# Mutating a helical minibinder against a GyrI-like domain

A tyrosine stands on a helix of the target, a GyrI-like domain-containing protein from Alphaproteobacteria, between acidic side chains and a patch of proline and phenylalanine. A 91-residue minibinder is modelled against this surface. Every structure and reported effect comes from computational prediction, and none from measurement.

Target sequence: MRRVGRPTFATGNDFVKYDIKVQEHAARPALVIKGKIKIEQAGDAIGGNIGAVGGYLEKAGVPPAGAPFTRTYQFADGVLDCESGFPLAQPVKSQGKFVATELPKATVATTVHVGDQASSEKAYEALHAWMAANGKQPAGAPWEVYVADDRMEIYFPIR

Starting binder: DDDVSELKRLIRIIIRMLKDPKKEKKKNNDDDDDDDDDYDEVLRRLKILERRPSSMSKESLIRALIRLGARAPSPEMRRAILILIIQVMMQ

Predicted structure:
Amino acid sequence: MRRVGRPTFATGNDFVKYDIKVQEHAARPALVIKGKIKIEQAGDAIGGNIGAVGGYLEKAGVPPAGAPFTRTYQFADGVLDCESGFPLAQPVKSQGKFVATELPKATVATTVHVGDQASSEKAYEALHAWMAANGKQPAGAPWEVYVADDRMEIYFPIR
Amino acid sequence: DDDVSELKRLIRIIIRMLKDPKKEKKKNNDDDDDDDDDYDEVLRRLKILERRPSSMSKESLIRALIRLGARAPSPEMRRAILILIIQVMMQ
Repeated sequence: MRRVGRPTFATGNDFVKYDIKVQEHAARPALVIKGKIKIEQAGDAIGGNIGAVGGYLEKAGVPPAGAPFTRTYQFADGVLDCESGFPLAQPVKSQGKFVATELPKATVATTVHVGDQASSEKAYEALHAWMAANGKQPAGAPWEVYVADDRMEIYFPIR
Repeated sequence: DDDVSELKRLIRIIIRMLKDPKKEKKKNNDDDDDDDDDYDEVLRRLKILERRPSSMSKESLIRALIRLGARAPSPEMRRAILILIIQVMMQ
């Protein structure tokens, strides 16, 4: 039936792995809410911030240019420093808590995580291992694009 | 040195979150699935990491945190550990 398979799928070298791609990411305008969020509230707060940015853009008549994202800058003293919102086709002005920003022009390592968003640590392990194997270093804060409830794209600047 | 001190602070913060009385309340509200063993194991491993982070390579620390995240007793703790992995990668 639906739960027929064990996750022992073998593809190529008989293990499951993330497909890591390198892209040249162009700078993209975005509108976000910046958060200093207690980690135990992060899921609710990020979702709420995305909803608020989406509602603001709808009222302003500005369609998003892609799926919502969160960019994580740091985590200190139990507080997550991040921003969440939507990419745009053209820049807008900041207003109140809605901050105009830009996803960076950068070389990025990218991958797709399928499953629960909170369980993406293996995707980051794969990105780290790929960077080590290819002589690459992180070059900026990563961001995660929520393309579906169970599908997330990860973008990690590299150099 | 500063990087090792930062890692110790981050690990200590997560240990404090595991001991938070609000966490005990959430645990009582959530559907319990024998995660007391997982909770204690995550806590025990984090305490070991806190004591010995200066001798641990970045790669070993990331690998340990991944194992801890996979066993985290709550989605909030798993997210906290994931964010710590990202922070370690960035250092």

All mutations are in the binder. Each variant is made from, and compared with, the parent sequence, the best design up to that point.

## 1. R9Y, L82F and I85Y

Arg9, in binder helix 1, forms a salt bridge with target Asp77. In helix 5, Leu82 rests on target Glu121 and Tyr124, which Ile85 only grazes. The variant's predicted affinity comes out far behind the parent's. No reliable complex emerges. Aromatic crowding or the missing salt bridge could be responsible.

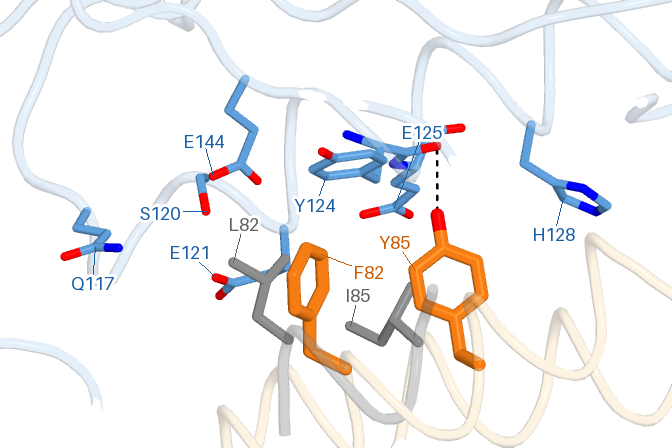
L82F and I85Y near Glu121 and Tyr124, with old side chains gray, new ones orange and target residues blue. These views use one predicted model apiece and draw its polar contacts as dashes; the description keeps to bonds found in a majority of the models.

## 2. M90H

Met90, at the end of helix 5, lies against target Ala141 and Phe156. As a result of M90H, predicted affinity is lost. The binder's placement becomes uncertain, perhaps because a polar ring suits this nonpolar patch poorly.

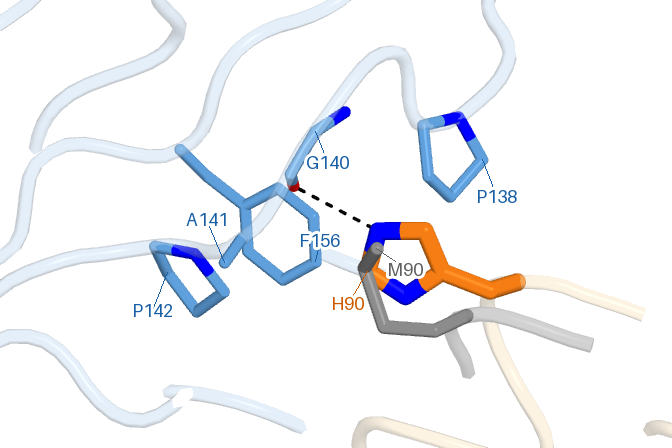
M90H beside target Ala141, Pro142 and Phe156.

## 3. Q91M

The binder's terminal Gln91 has no lasting target contact. Q91M is predicted to favor complex formation and is carried forward. Met91 makes no lasting contact either. Binder Ile85 settles against target Glu121 while binder Arg78 loses its salt bridge there, shifts that do not clearly explain the gain.

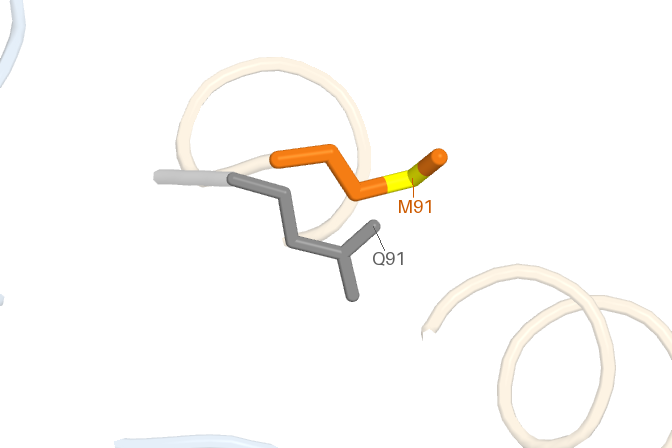
Q91M, with no target residue near enough to draw.

## 4. I13M

Ile13, in helix 1, touches target Phe75 and Gly78. The variant's computed affinity falls behind the parent's. Met13 trades Phe75 for Asp77, and binder Glu6 leaves that region, although binder Arg78 regains its salt bridge. The longer side chain may seat helix 1 less well.

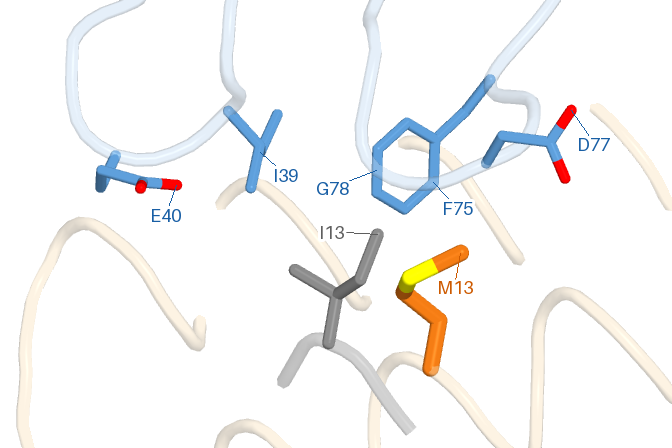
I13M near target Phe75, Asp77 and Gly78.

## 5. R78A, I86L and M89A

Along helix 5, Arg78 touches target Ala118, Ile86 meets Tyr124 and Pro142, and Met89 nestles among Tyr124, Leu127, His128 and Phe156. Much predicted affinity is lost, and no dependable binding geometry remains. Removing Met89's hydrophobic bulk is a plausible cause, but is not tested separately.

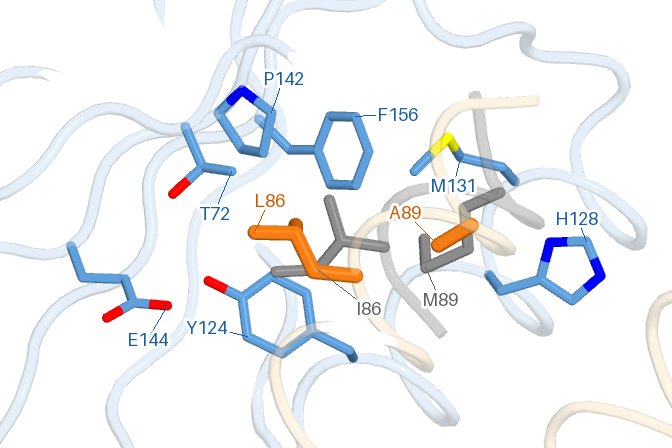
M89A and I86L near target Tyr124, His128, Pro142 and Phe156.

## 6. N28K, E59T and L82K

Loop residue Asn28 has no stable target contact, Glu59 in helix 4 brushes target His128, and Leu82 rests on target Glu121 and Tyr124. In the model, these mutations favor complex formation, and all three join the parent sequence.

Lys82 keeps the leucine's contacts and adds a hydrogen bond to target Ser120 and a salt bridge to Glu144. Lysine seems well suited here, with a hydrocarbon stem for the tyrosine and a charged tip for the acid. Thr59 hydrogen-bonds to target His128, binder Arg78 pairs with target Glu121 again, and Lys28 stays uninvolved. The credit cannot be divided among the mutations.

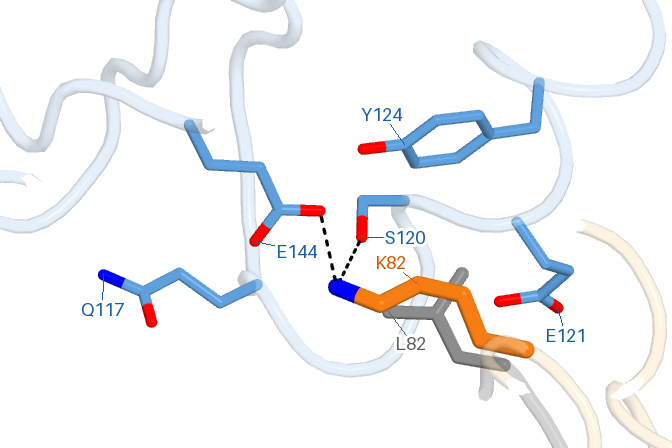
L82K among target Ser120, Glu121, Tyr124 and Glu144.

## 7. I66V, I83L and L84M

Ile66, in helix 4, touches target Glu121, Lys122 and Glu125. In helix 5, Ile83 meets target Phe75 and Leu80, while Leu84 has no steady partner. Predicted affinity comes out about even, so the parent stays. Val66 and Leu83 preserve their contacts, as conservative swaps often do, and Met84 reaches Phe75 without evident benefit.

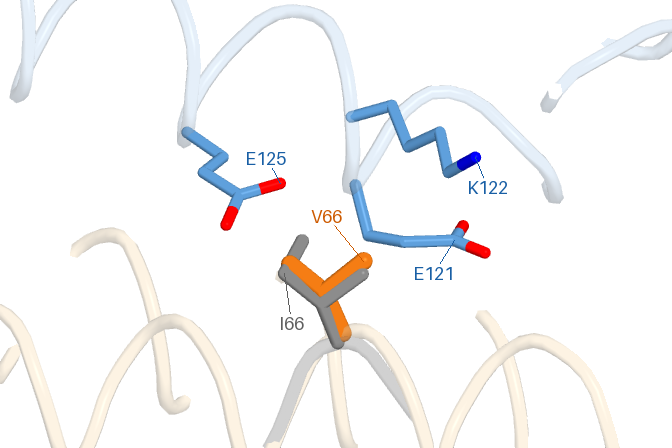
I66V facing target Glu121, Lys122 and Glu125.

## 8. I15Y and G69R

Ile15, in helix 1, makes no lasting target contact, and Gly69, in helix 4, skims target Glu121. Modelled affinity is lost. Tyr15 finds no partner. Arg69 touches target Ser119 and pairs with Glu121, while binder Arg78 loses its own bridge to that glutamate and its contact with Ala118. The arginines may compete for one acid.

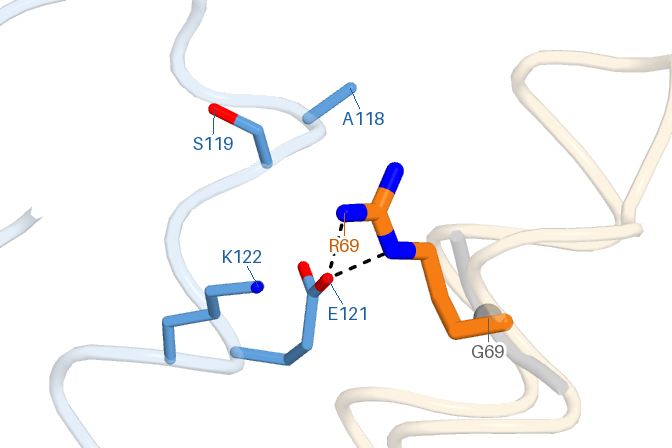
G69R near target Ala118, Ser119 and Glu121.

## 9. M89Y

Met89 occupies a hollow lined by target Tyr124, Leu127, His128, Met131 and Phe156. M89Y is predicted to disfavor complex formation strongly, and the binder has no trustworthy placement. The hollow probably accommodates a flexible nonpolar chain better than a rigid, hydroxyl-tipped ring.

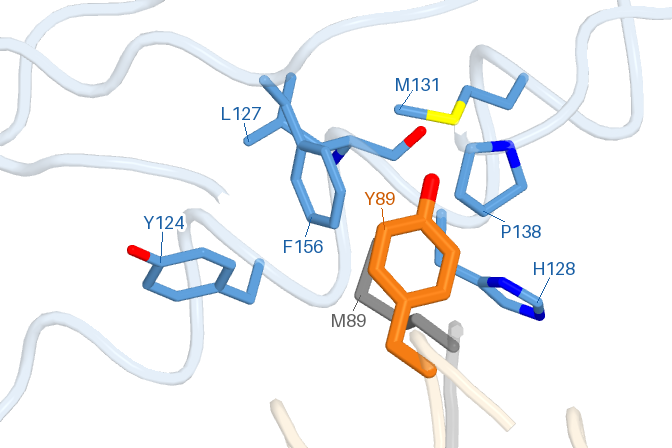
M89Y among target Tyr124, Leu127, His128, Met131 and Phe156.

## 10. E76Q

Glu76, in helix 5, lies against target Glu40. The variant's computed affinity is about level with the parent's, and it is set aside. Gln76 keeps the contact, so the pairing of like charges apparently costs little.

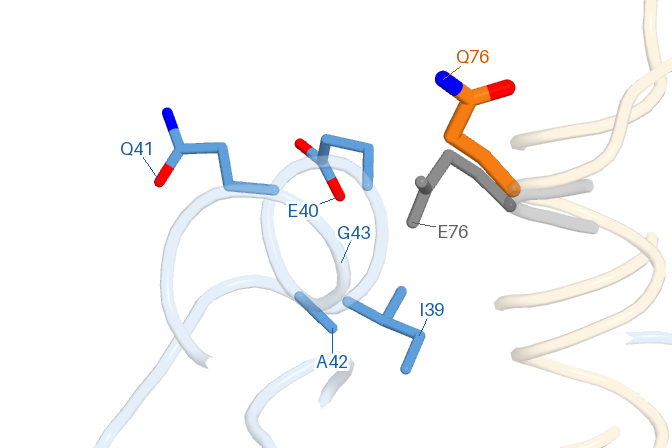
E76Q beside target Ile39 and Glu40.

## 11. R12G, R78G and K82L

Arg12, in helix 1, has no steady target partner. Arg78 hydrogen-bonds to the backbone of target Ala118 and pairs with Glu121, while Lys82 engages target Ser120, Glu121, Tyr124 and Glu144. Predicted affinity drops sharply. Gly78 loses the target, and Leu82 retains only nonpolar contact with Glu121 and Tyr124. Losing both salt bridges likely matters, though the glycines may also destabilize their helices.

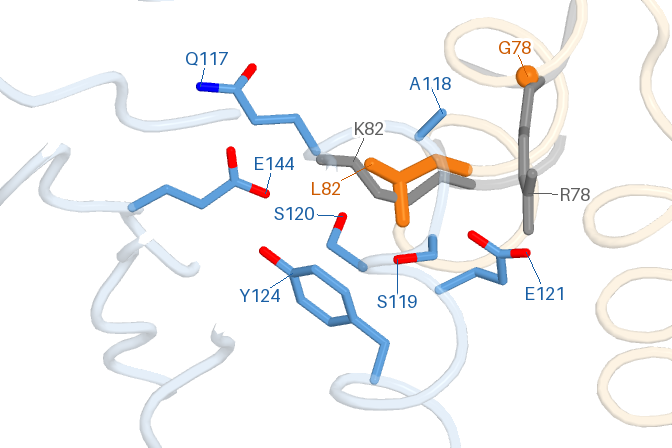
K82L and R78G near target Ala118, Ser120, Glu121 and Glu144.

## 12. A70M

Ala70, in helix 4, lightly touches target Glu121. A70M seems to leave modelled complex formation unaffected and is not kept. Met70 reaches target Lys122, but binder Met90 slips off target Gly140 and Ala141, so the changes may cancel.

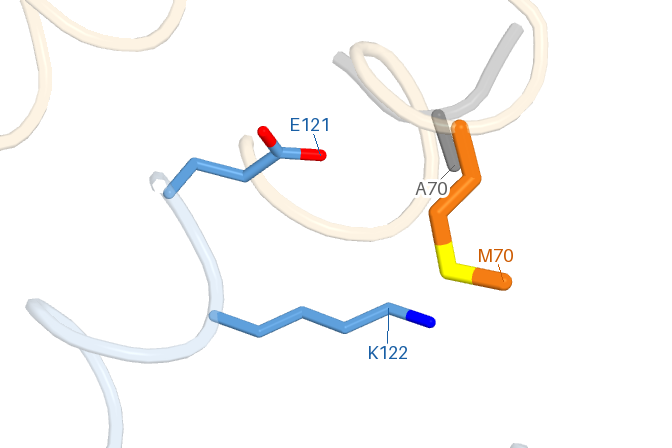
A70M next to target Glu121 and Lys122.

## 13. R79L and I83L

In helix 5, Arg79 leans on target Ile39 and Ala42, and Ile83 on Phe75 and Leu80. Predicted affinity comes out roughly even, leaving the parent in place. Leu79 holds only Ile39, and Leu83 keeps the same partners. This nonpolar patch appears not to need the arginine's charge.

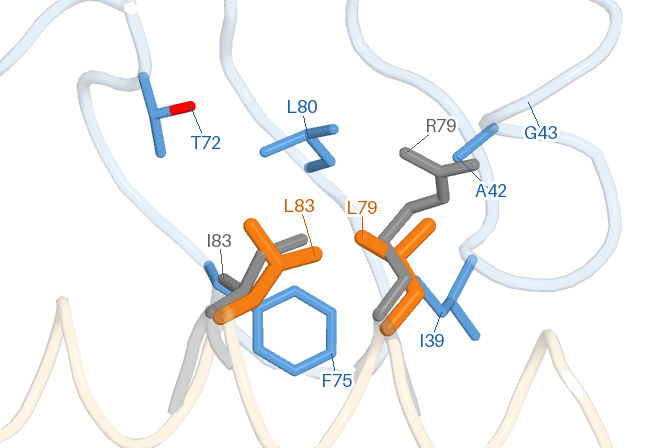
I83L and R79L near target Ile39, Ala42, Phe75 and Leu80.

## 14. M90I

Met90 covers target Gly140, Ala141 and Phe156. With M90I, computed affinity is neither clearly gained nor lost, and the parent stands. Ile90 touches only Phe156. Given the histidine result, nonpolar contact with that ring may matter more than methionine's reach.

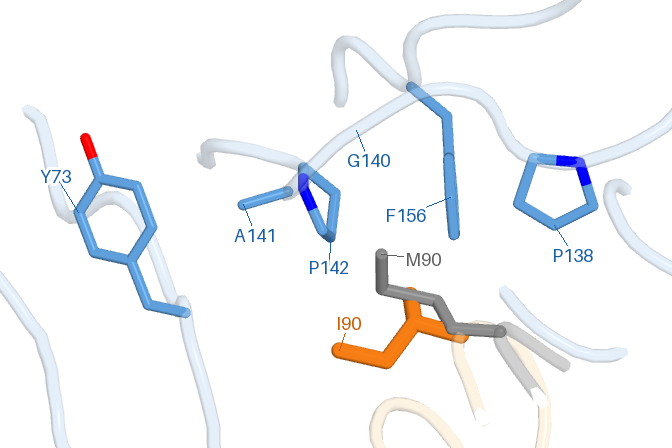
M90I near target Gly140, Ala141 and Phe156.

## 15. I11T and I66R

Ile11, in helix 1, lacks a lasting target contact, while Ile66 lies across target Glu121, Lys122 and Glu125. Complex formation is predicted to be about unchanged, and neither mutation is kept. Thr11 remains uninvolved. Arg66 adds a salt bridge to Glu125, perhaps too exposed to water to contribute much.

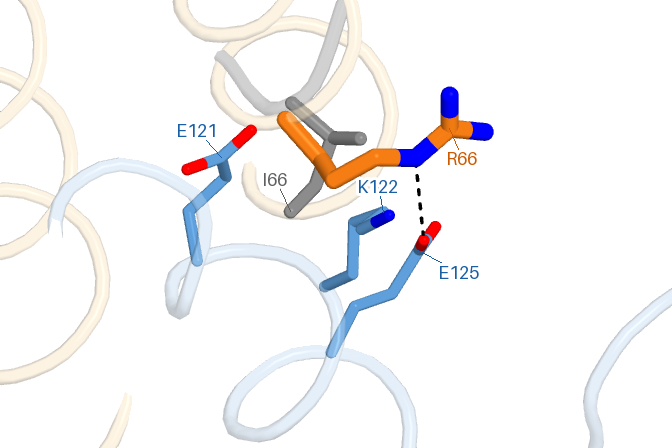
I66R facing target Glu121, Lys122 and Glu125.

## 16. I62E and M90G

Ile62, in helix 4, rests on target Glu125 and His128, and Met90 on target Gly140, Ala141 and Phe156. The variant's predicted affinity comes out far behind. Gly90 leaves its patch bare. Glu62 hydrogen-bonds to His128, but binder Thr59 stops doing so. Lost hydrophobic packing and repulsion from Glu125 could both contribute.

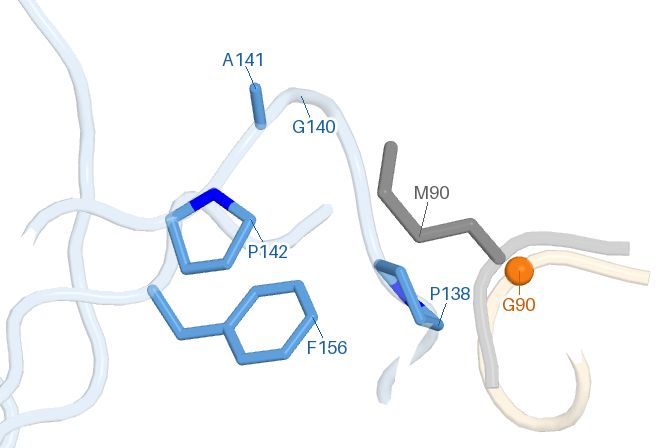
M90G near target Gly140, Ala141 and Phe156.

## 17. L18A and I66V

Leu18, in helix 1, has no stable target contact, and Ile66 meets target Glu121, Lys122 and Glu125. Predicted affinity is gained, and the variant becomes the parent sequence. Ala18 makes no contact, and Val66 keeps the same partners. Binder Leu10, Ile13 and Lys58 now reach target Ala76, Gly78 and His128, respectively, while binder Met90 leaves target Gly140 and Ala141. Similar shifts accompanied A70M without benefit, so the contacts do not explain the gain, and neither mutation is tested alone.

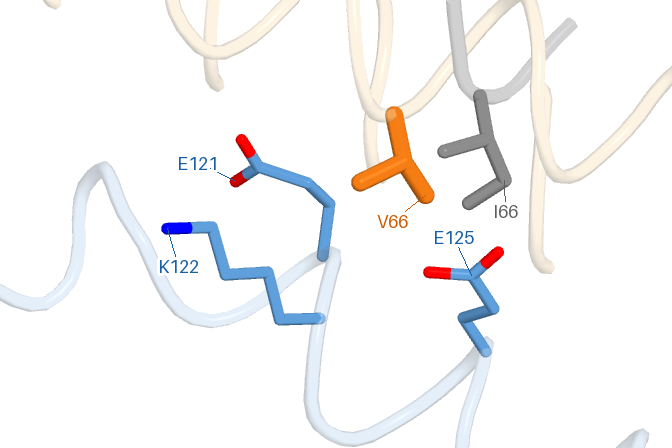
I66V against target Glu121, Lys122 and Glu125.

## 18. L10R, I13N and G69S

Leu10, in helix 1, touches target Phe75 and Ala76, Ile13 meets target Asp77 and Gly78, and Gly69 grazes target Glu121. Modelled complex formation seems essentially unaffected, so the parent is retained. Arg10 hydrogen-bonds to the Phe75 backbone, Asn13 nearly lets go, and Ser69 rests on Glu121. New contacts may offset the lost packing.

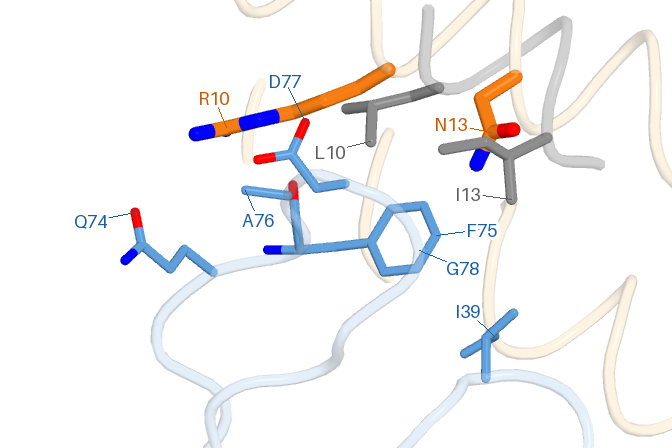
L10R and I13N near target Phe75, Ala76, Asp77 and Gly78.

## The resulting design

Variant 17 is the best overall, carrying L18A, N28K, E59T, I66V, L82K and Q91M. Its interface is modelled with confidence, and its predicted binding is far better than that of the starting design.

Final binder: DDDVSELKRLIRIIIRMAKDPKKEKKKKNDDDDDDDDDYDEVLRRLKILERRPSSMSKTSLIRALVRLGARAPSPEMRRAIKILIIQVMMM

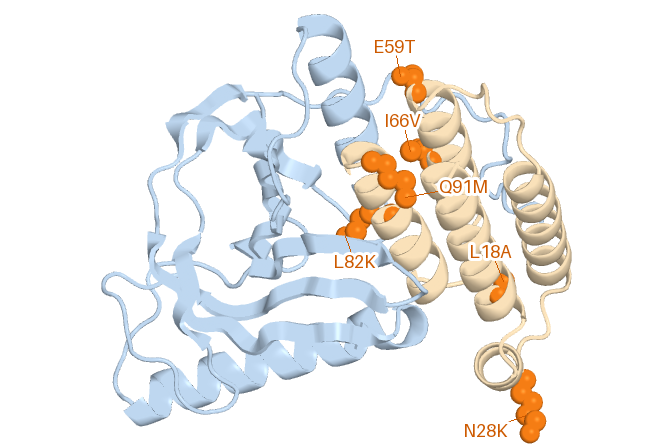
The final complex, with the target pale blue, the binder pale orange and side chains that differ from the start as orange spheres.

## What the predictions favor

Binder helix 5 carries the core of the interface. The predictions favor flexible, nonpolar methionine at 89, in the hollow by target Tyr124 and Phe156, and methionine or isoleucine at 90. Ile86 covers target Tyr124 and Pro142, and either isoleucine or leucine at 83 suits target Phe75 and Leu80. Toward the helix's start, they favor long, positive side chains: Arg78 for target Glu121 and Lys82 for Glu144, although that evidence comes from combined mutations.

In helix 4, the preferred design holds target His128 with Thr59 and Ile62, and places a compact valine at 66. Helix 1 and positions 70, 76 and 79 tolerate some change, though isoleucine fares better than methionine at 13.

The clearest things to avoid are tyrosine at 89 and histidine at 90. Combined mutations also caution against stripping the side chains from 78, 89 or 90, crowding aromatics into 82 and 85, and adding an arginine at 69 that may compete for target Glu121.